# Reshaping a minibinder for the ribonuclease P protein

The starting design is a 66-residue minibinder with two helices and two strands. Its second strand pairs with a strand of the target, the ribonuclease P protein component from Actinomycetota, while its helices cover hydrophobic patches bordered by arginines.

Target: MPVKPRTRAGSGRTLIGSSDISRVLREGSRRTGRVLVVYAFPSGRTTRAGYASPRSIGGAVARNRVRRLMREAWRAVQGSVREGFDVMIVGRPEVRGASLDEVATDLERLLEEAGVTA

Starting design: SEETKRRIRDIILDFIDALFESGAVTVVADDDDDNYVYINANNGGAGDAAAIFEYLLELLDRVDSQ

The two are predicted to dock like this:
Amino acid sequence: MPVKPRTRAGSGRTLIGSSDISRVLREGSRRTGRVLVVYAFPSGRTTRAGYASPRSIGGAVARNRVRRLMREAWRAVQGSVREGFDVMIVGRPEVRGASLDEVATDLERLLEEAGVTA
Amino acid sequence: SEETKRRIRDIILDFIDALFESGAVTVVADDDDDNYVYINANNGGAGDAAAIFEYLLELLDRVDSQ
Repeated sequence: MPVKPRTRAGSGRTLIGSSDISRVLREGSRRTGRVLVVYAFPSGRTTRAGYASPRSIGGAVARNRVRRLMREAWRAVQGSVREGFDVMIVGRPEVRGASLDEVATDLERLLEEAGVTA
Repeated sequence: SEETKRRIRDIILDFIDALFESGAVTVVADDDDDNYVYINANNGGAGDAAAIFEYLLELLDRVDSQ
């Protein structure tokens, strides 16, 4: 499930921006799980998420799989996500061997602990 | 020391800021959901910038986790 590199050209997107990502990492609440770290910062606008995997996962196949798992885990919890947050979801090295269930369970718990889900 | 940890953490975060400000890495949106993004190297930038960003996040996790 690789998201193709796309420029932000054209539509005036509401993407979480680089300064917002930096603020989330610097000032957000930090919750650590078995396979993920979640940073959350109250932004007062539509909730947005950024994702990153660790370098130690390995080659392109493993990294692509992890991206897909994290995207699917995010989709599974989106219905419970409250508005008003910027969220950064970072894979720990242990995510490489994780199942979708493990990633989704970790994500749901960490978001709940951070107050992002209702 | 706790002061040293904070300084290291700030240095890591400042480096991440520099990667974004220089354009070496960029935010990439999912086609179907503008509220879900990932970080990638700029096509015209340094080839290892995304890897550096990922290492910096790993270091940040280590500093915070001890």

Every structure and binding verdict here comes from prediction, not measurement. Each design mutates the running best, initially the starting design. Residues belong to the binder unless marked as the target's.

## V37I and S65D

Q: True or false: V37I with S65D weakens binding.

A: True, predicted binding weakens. In strand 2, Val37 rests against target Leu15 and Ile16 and makes backbone hydrogen bonds with target Ala49 and Tyr51. The larger Ile37 reaches target Ile21 and Gly50 but loses target Leu15 and Ala49. Poorer strand pairing may outweigh the new salt bridge from Asp65 to target Arg92.

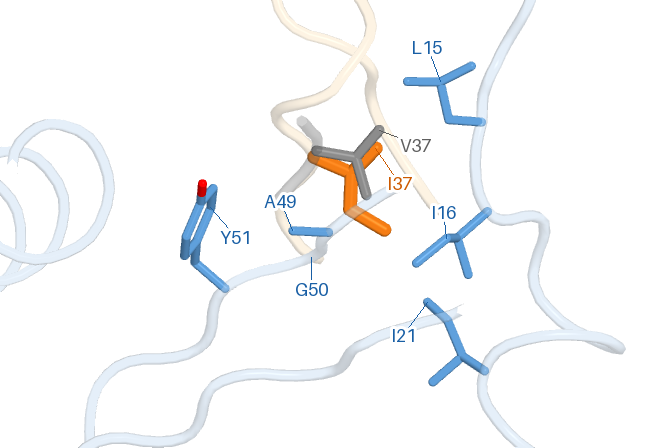
V37I near target Leu15, Ala49 and Tyr51, with the old side chain gray, the new one orange and target residues blue. In every panel, a dashed line is a polar contact in that particular model; some don't hold up in repeat predictions, and the text doesn't count them.

## I16D and I39V

Q: Would I16D with I39V be a step backward?

A: Yes, predicted binding worsens greatly, and no reliable placement emerges. Ile16 in helix 1 normally lies against target Leu25, whereas Ile39 in strand 2 only grazes the target. A charge beside that leucine is the likelier problem.

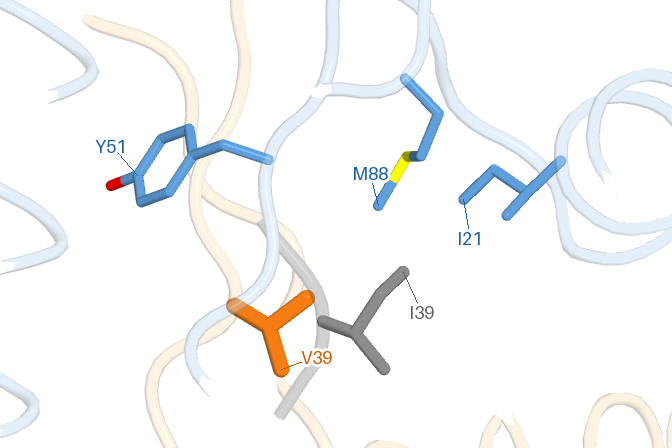
I39V near target Ile21, Tyr51 and Met88.

## V28L and N35D

Q: How would you describe the impact of V28L with N35D?

A: Strongly negative, the prediction says. Position 28 has no lasting target contact either way. In the loop, Asp35 forms salt bridges with target Arg8 and Arg75, while positions 35 and 37 lose their backbone bonds to target Ala49. The new charge may pull the strand out of alignment.

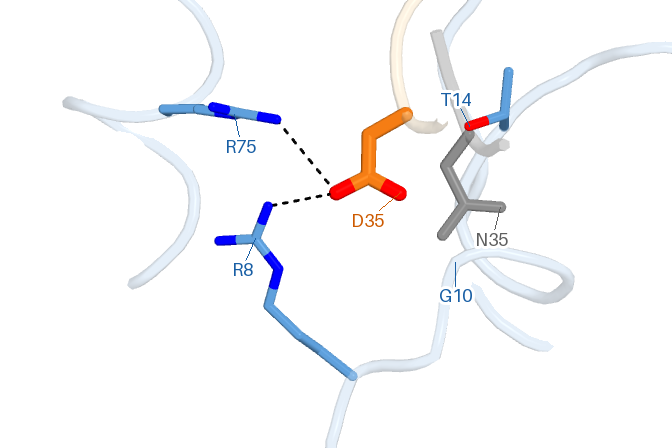
N35D near target Arg8, Thr14 and Arg75, with the old binder laid onto the new pose.

## E58T and L60M

Q: True or false: E58T with L60M makes a weaker binder.

A: True, it is modelled as weaker. In helix 2, Met60 gains packing against target Tyr39, but Thr58 loses the glutamate's light contact with the loop around target Arg55. Removing a negative charge there may cost more than the packing returns.

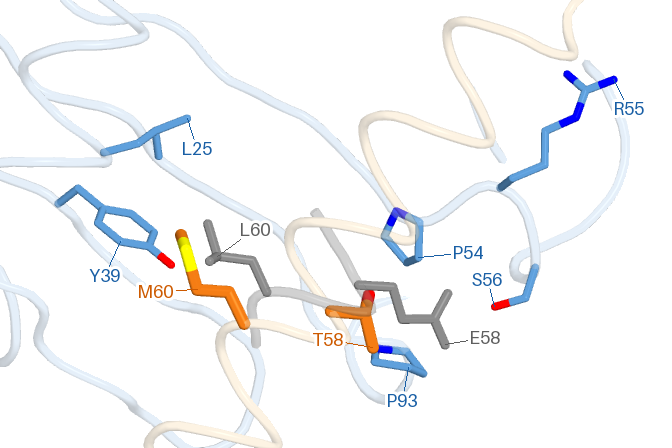
E58T and L60M near target Tyr39 and Arg55.

## R9H and D17T

Q: Would R9H with D17T set the binder back?

A: Yes, computed binding worsens. His9 loses the arginine's hydrogen bonds to the backbone of target Leu25 and Arg26. Thr17 hydrogen-bonds to target Arg26 but gives up the aspartate's salt bridge there and its bond to target Ser22. Both mutations plausibly loosen helix 1.

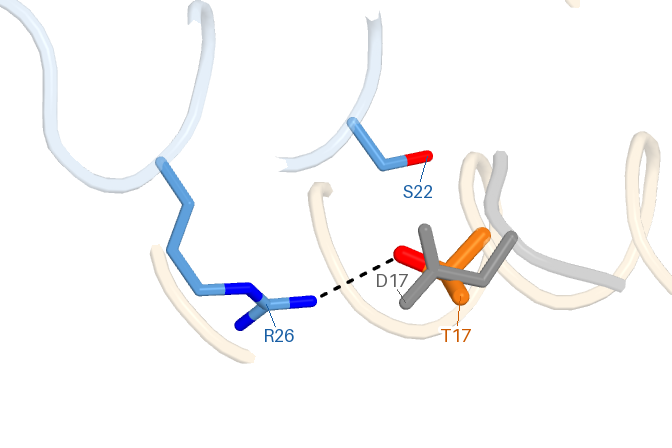
D17T near target Ser22 and Arg26.

## A51V and L57E

Q: What is the impact of A51V with L57E?

A: Severely negative in the prediction, which leaves the pose uncertain. Along helix 2, Ala51 ordinarily meets target Arg55, and Leu57 covers target Leu25 and Val90. Burying glutamate in that hydrophobic patch is probably costly, though Val51 may contribute.

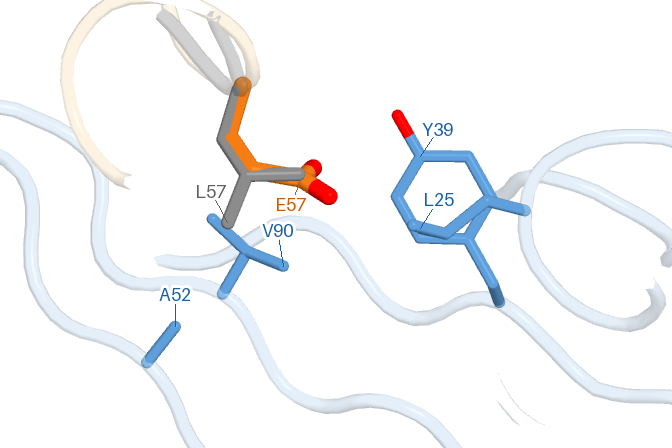
L57E near target Leu25 and Val90, with the variant laid onto the earlier design's pose.

## F53K and E58L

Q: True or false: F53K with E58L loosens binding.

A: True, predicted binding is far weaker, with no dependable pose. Phe53 only brushes target Ala52 and Met88, but may support the binder's own core. Adding lysine and removing Glu58 also makes helix 2 less negative, which probably suits this arginine-rich surface poorly.

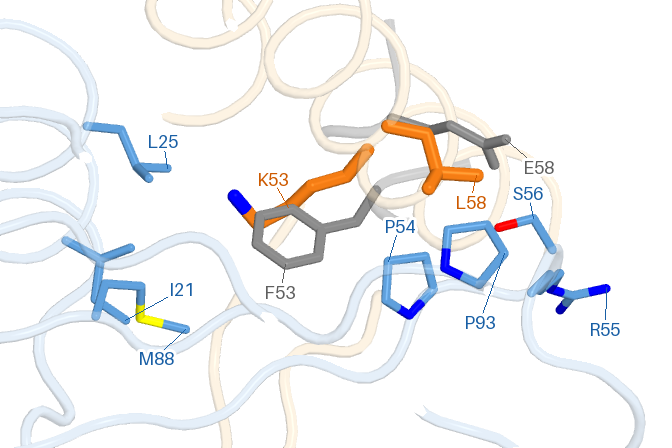
F53K and E58L near target Arg55 and Met88.

## A29F and A51V

Q: Would A29F with A51V be a step backward?

A: Yes, a large one, as modelled. In strand 1, Phe29 loses the alanine's contact with target Leu15. The binder shifts and Val37 leaves target Ile16, although Val51 still meets target Arg55. The ring may be too bulky for its site.

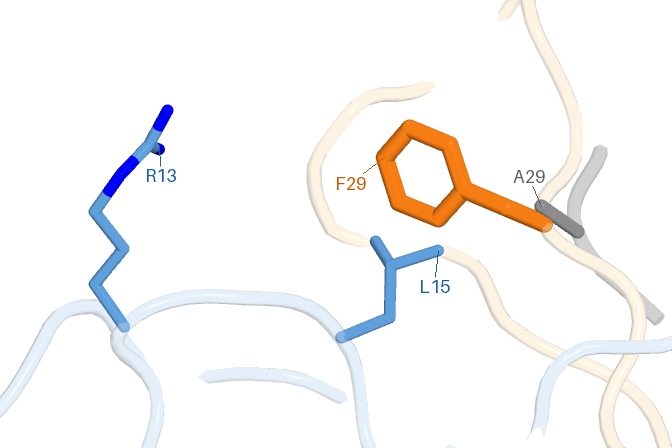
A29F near target Arg13 and Leu15.

## L13Y and L57M

Q: How do L13Y and L57M affect binding?

A: Very negatively, by prediction, and the binder finds no convincing position. The original leucines converge on target Leu25 from separate helices, so a bulky tyrosine and a flexible methionine may upset a close fit.

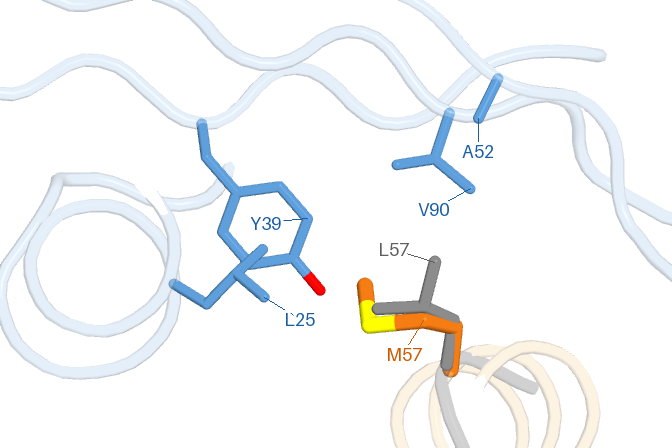
L57M near target Leu25 and Val90.

## I16F and N35H

Q: True or false: I16F with N35H weakens the binder.

A: True, expected binding falls sharply, and the pose is unresolved. Phenylalanine may crowd target Leu25 where Ile16 fits, while histidine may disturb the backbone pairing of Asn35 with target Ala49.

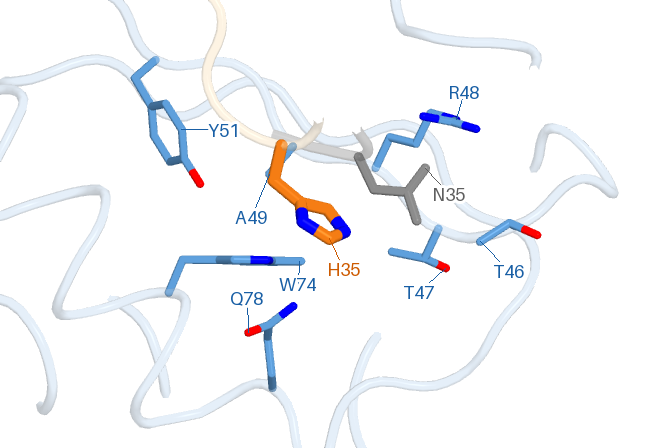
N35H near target Arg48, Ala49 and Trp74.

## V28W and L57M

Q: Would V28W with L57M lose ground?

A: Yes, predicted binding is far worse. Trp28 merely skims target Arg8, and Met57 retains the leucine's partners, target Leu25 and Val90. The contacts do not explain so large a loss.

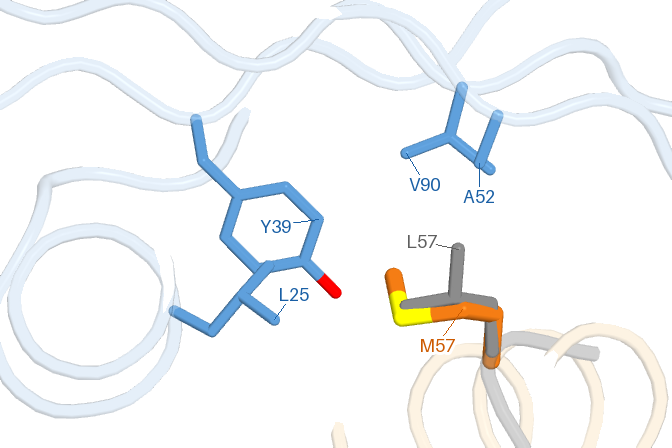
L57M near target Leu25, Tyr39 and Val90.

## Y36L and D64E

Q: How would you describe the impact of Y36L with D64E?

A: Positive, the prediction says, and this becomes the running best. In strand 2, Leu36 keeps the tyrosine's contacts with target Tyr51, Arg71 and Trp74 and adds target Ala49. In helix 2, Glu64 keeps the salt bridge to target Arg30 and, perhaps through its extra length, hydrogen-bonds to target Tyr39. Asp61 and Ser65 also gain bonds to target Arg30. Either mutation could be responsible.

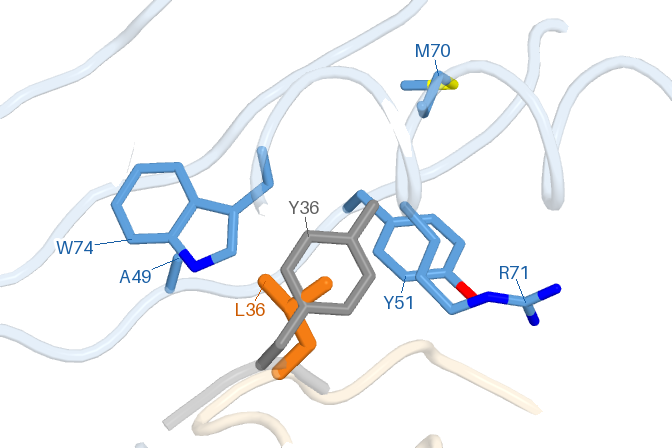
Y36L near target Ala49, Tyr51, Arg71 and Trp74.

## A51N and D61I

Q: True or false: A51N with D61I weakens binding.

A: True, computed binding declines. Ile61 gains hydrophobic contact with target Val37 and Val90 but surrenders salt bridges to target Arg30 and Arg92, while Asn51 sits more loosely against target Arg55. Charge seems more useful than packing at position 61.

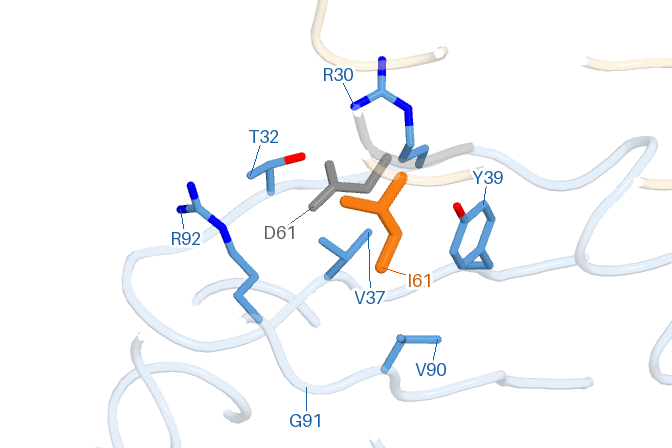
D61I near target Arg30, Val37, Val90 and Arg92.

## D34P and I39V

Q: Would D34P with I39V be a step backward?

A: No, a predicted step forward, and both mutations join the running best. Val39 turns a glancing contact into a backbone bond with target Tyr51 and packing against target Met88. Pro34 has little target contact but may stiffen the loop before strand 2. Credit cannot be divided, but the result points to I16D as the trouble in the earlier I39V design.

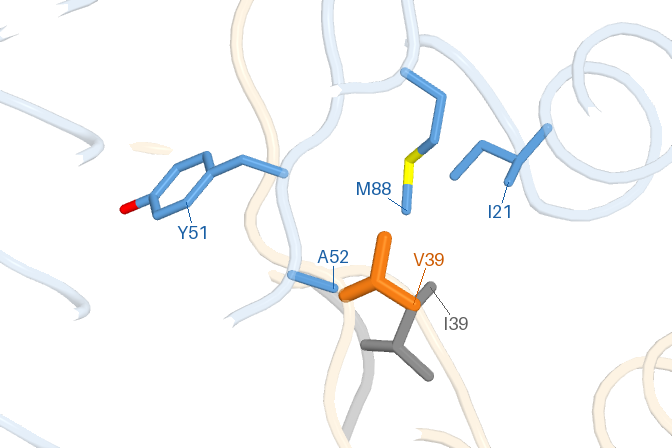
I39V near target Tyr51, Ala52 and Met88.

## A29Q and E64Q

Q: What is the impact of A29Q with E64Q?

A: Negligible, as computed, so the running best stands. Gln29 still rests on target Leu15. Gln64 trades the salt bridge with target Arg30 and the bond to target Tyr39 for a backbone hydrogen bond with that arginine, which may partly compensate.

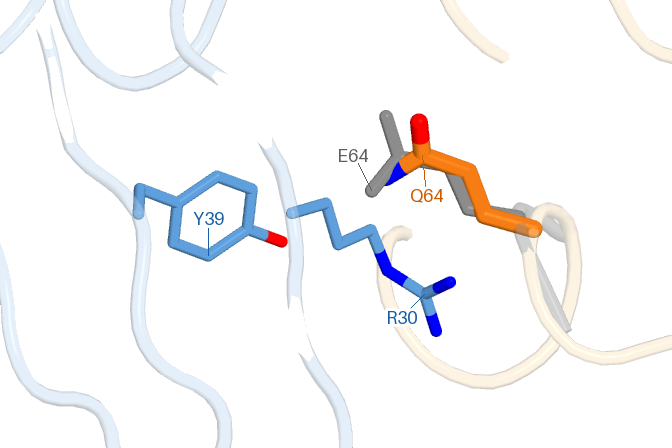
E64Q near target Arg30 and Tyr39.

## Y38F and E64D

Q: True or false: Y38F with E64D makes a weaker binder.

A: True, far weaker by prediction. Phe38 stays against target Tyr51 and Arg67 but, lacking the hydroxyl, loses hydrogen bonds to target Ser53 and Arg63. The shorter Asp64 keeps its salt bridge but no longer bonds to target Tyr39. Since the Gln64 design tolerates losing that bond, Y38F is the likelier cause.

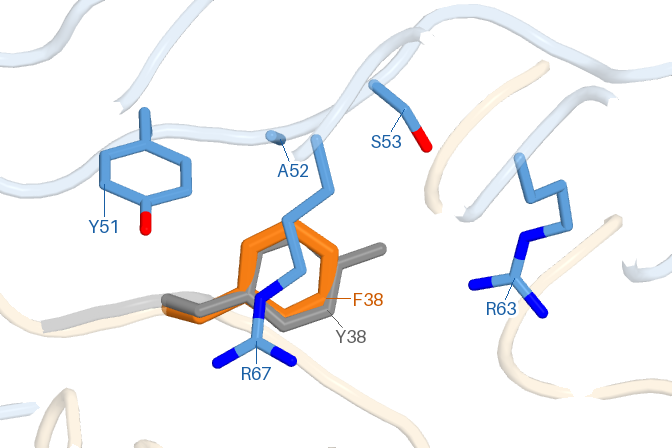
Y38F near target Tyr51, Ser53, Arg63 and Arg67.

## L13M and E54D

Q: Would L13M with E54D set the binder back?

A: Yes, modelled binding worsens. Met13 keeps the leucine's partners and adds target Ser22, but Ile16 leaves target Leu25. Asp54, probably too short, loses the glutamate's bonds to target Ser53 and Arg63. Farther along helix 2, salt bridges from Asp61 to target Arg92 and from Glu64 to target Arg30 also disappear.

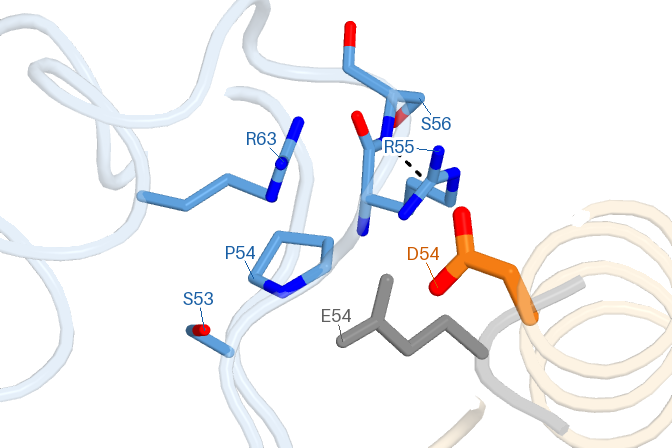
E54D near target Ser53, Arg55 and Arg63.

## What this target wants

The best design carries D34P, Y36L, I39V and D64E. It is predicted to bind far better than the start, with a confidently modelled interface.

Final design: SEETKRRIRDIILDFIDALFESGAVTVVADDDDPNLVYVNANNGGAGDAAAIFEYLLELLDRVESQ

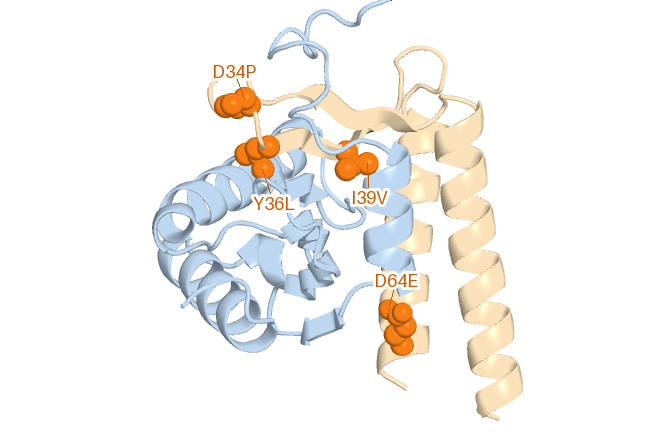
The final complex, with the target pale blue, the binder pale orange and side chains that differ from the start as orange spheres.

Mutations come in pairs here, so preferences at single positions are inferences. The predictions favor backbone pairing from Asn35, Val37 and Val39 to target Ala49 and Tyr51, with proline leading in at 34, leucine at 36 and a hydrogen-bonding tyrosine at 38. They also favor aliphatic Leu13, Ile16 and Leu57 around target Leu25.

Around that center, they favor acids facing arginines: Asp14 and Asp17 for target Arg26, Asp30 for target Arg71, Glu54 for target Arg63, Glu58 for target Arg55, and Asp61 for target Arg30 and Arg92. Position 64 appears to accept glutamate or glutamine.

The predictions argue against charges or aromatic rings beside target Leu25, a bulky ring at 29, changes that disturb the strand pairing, and removing or shortening the acids at 17, 54, 58 and 61.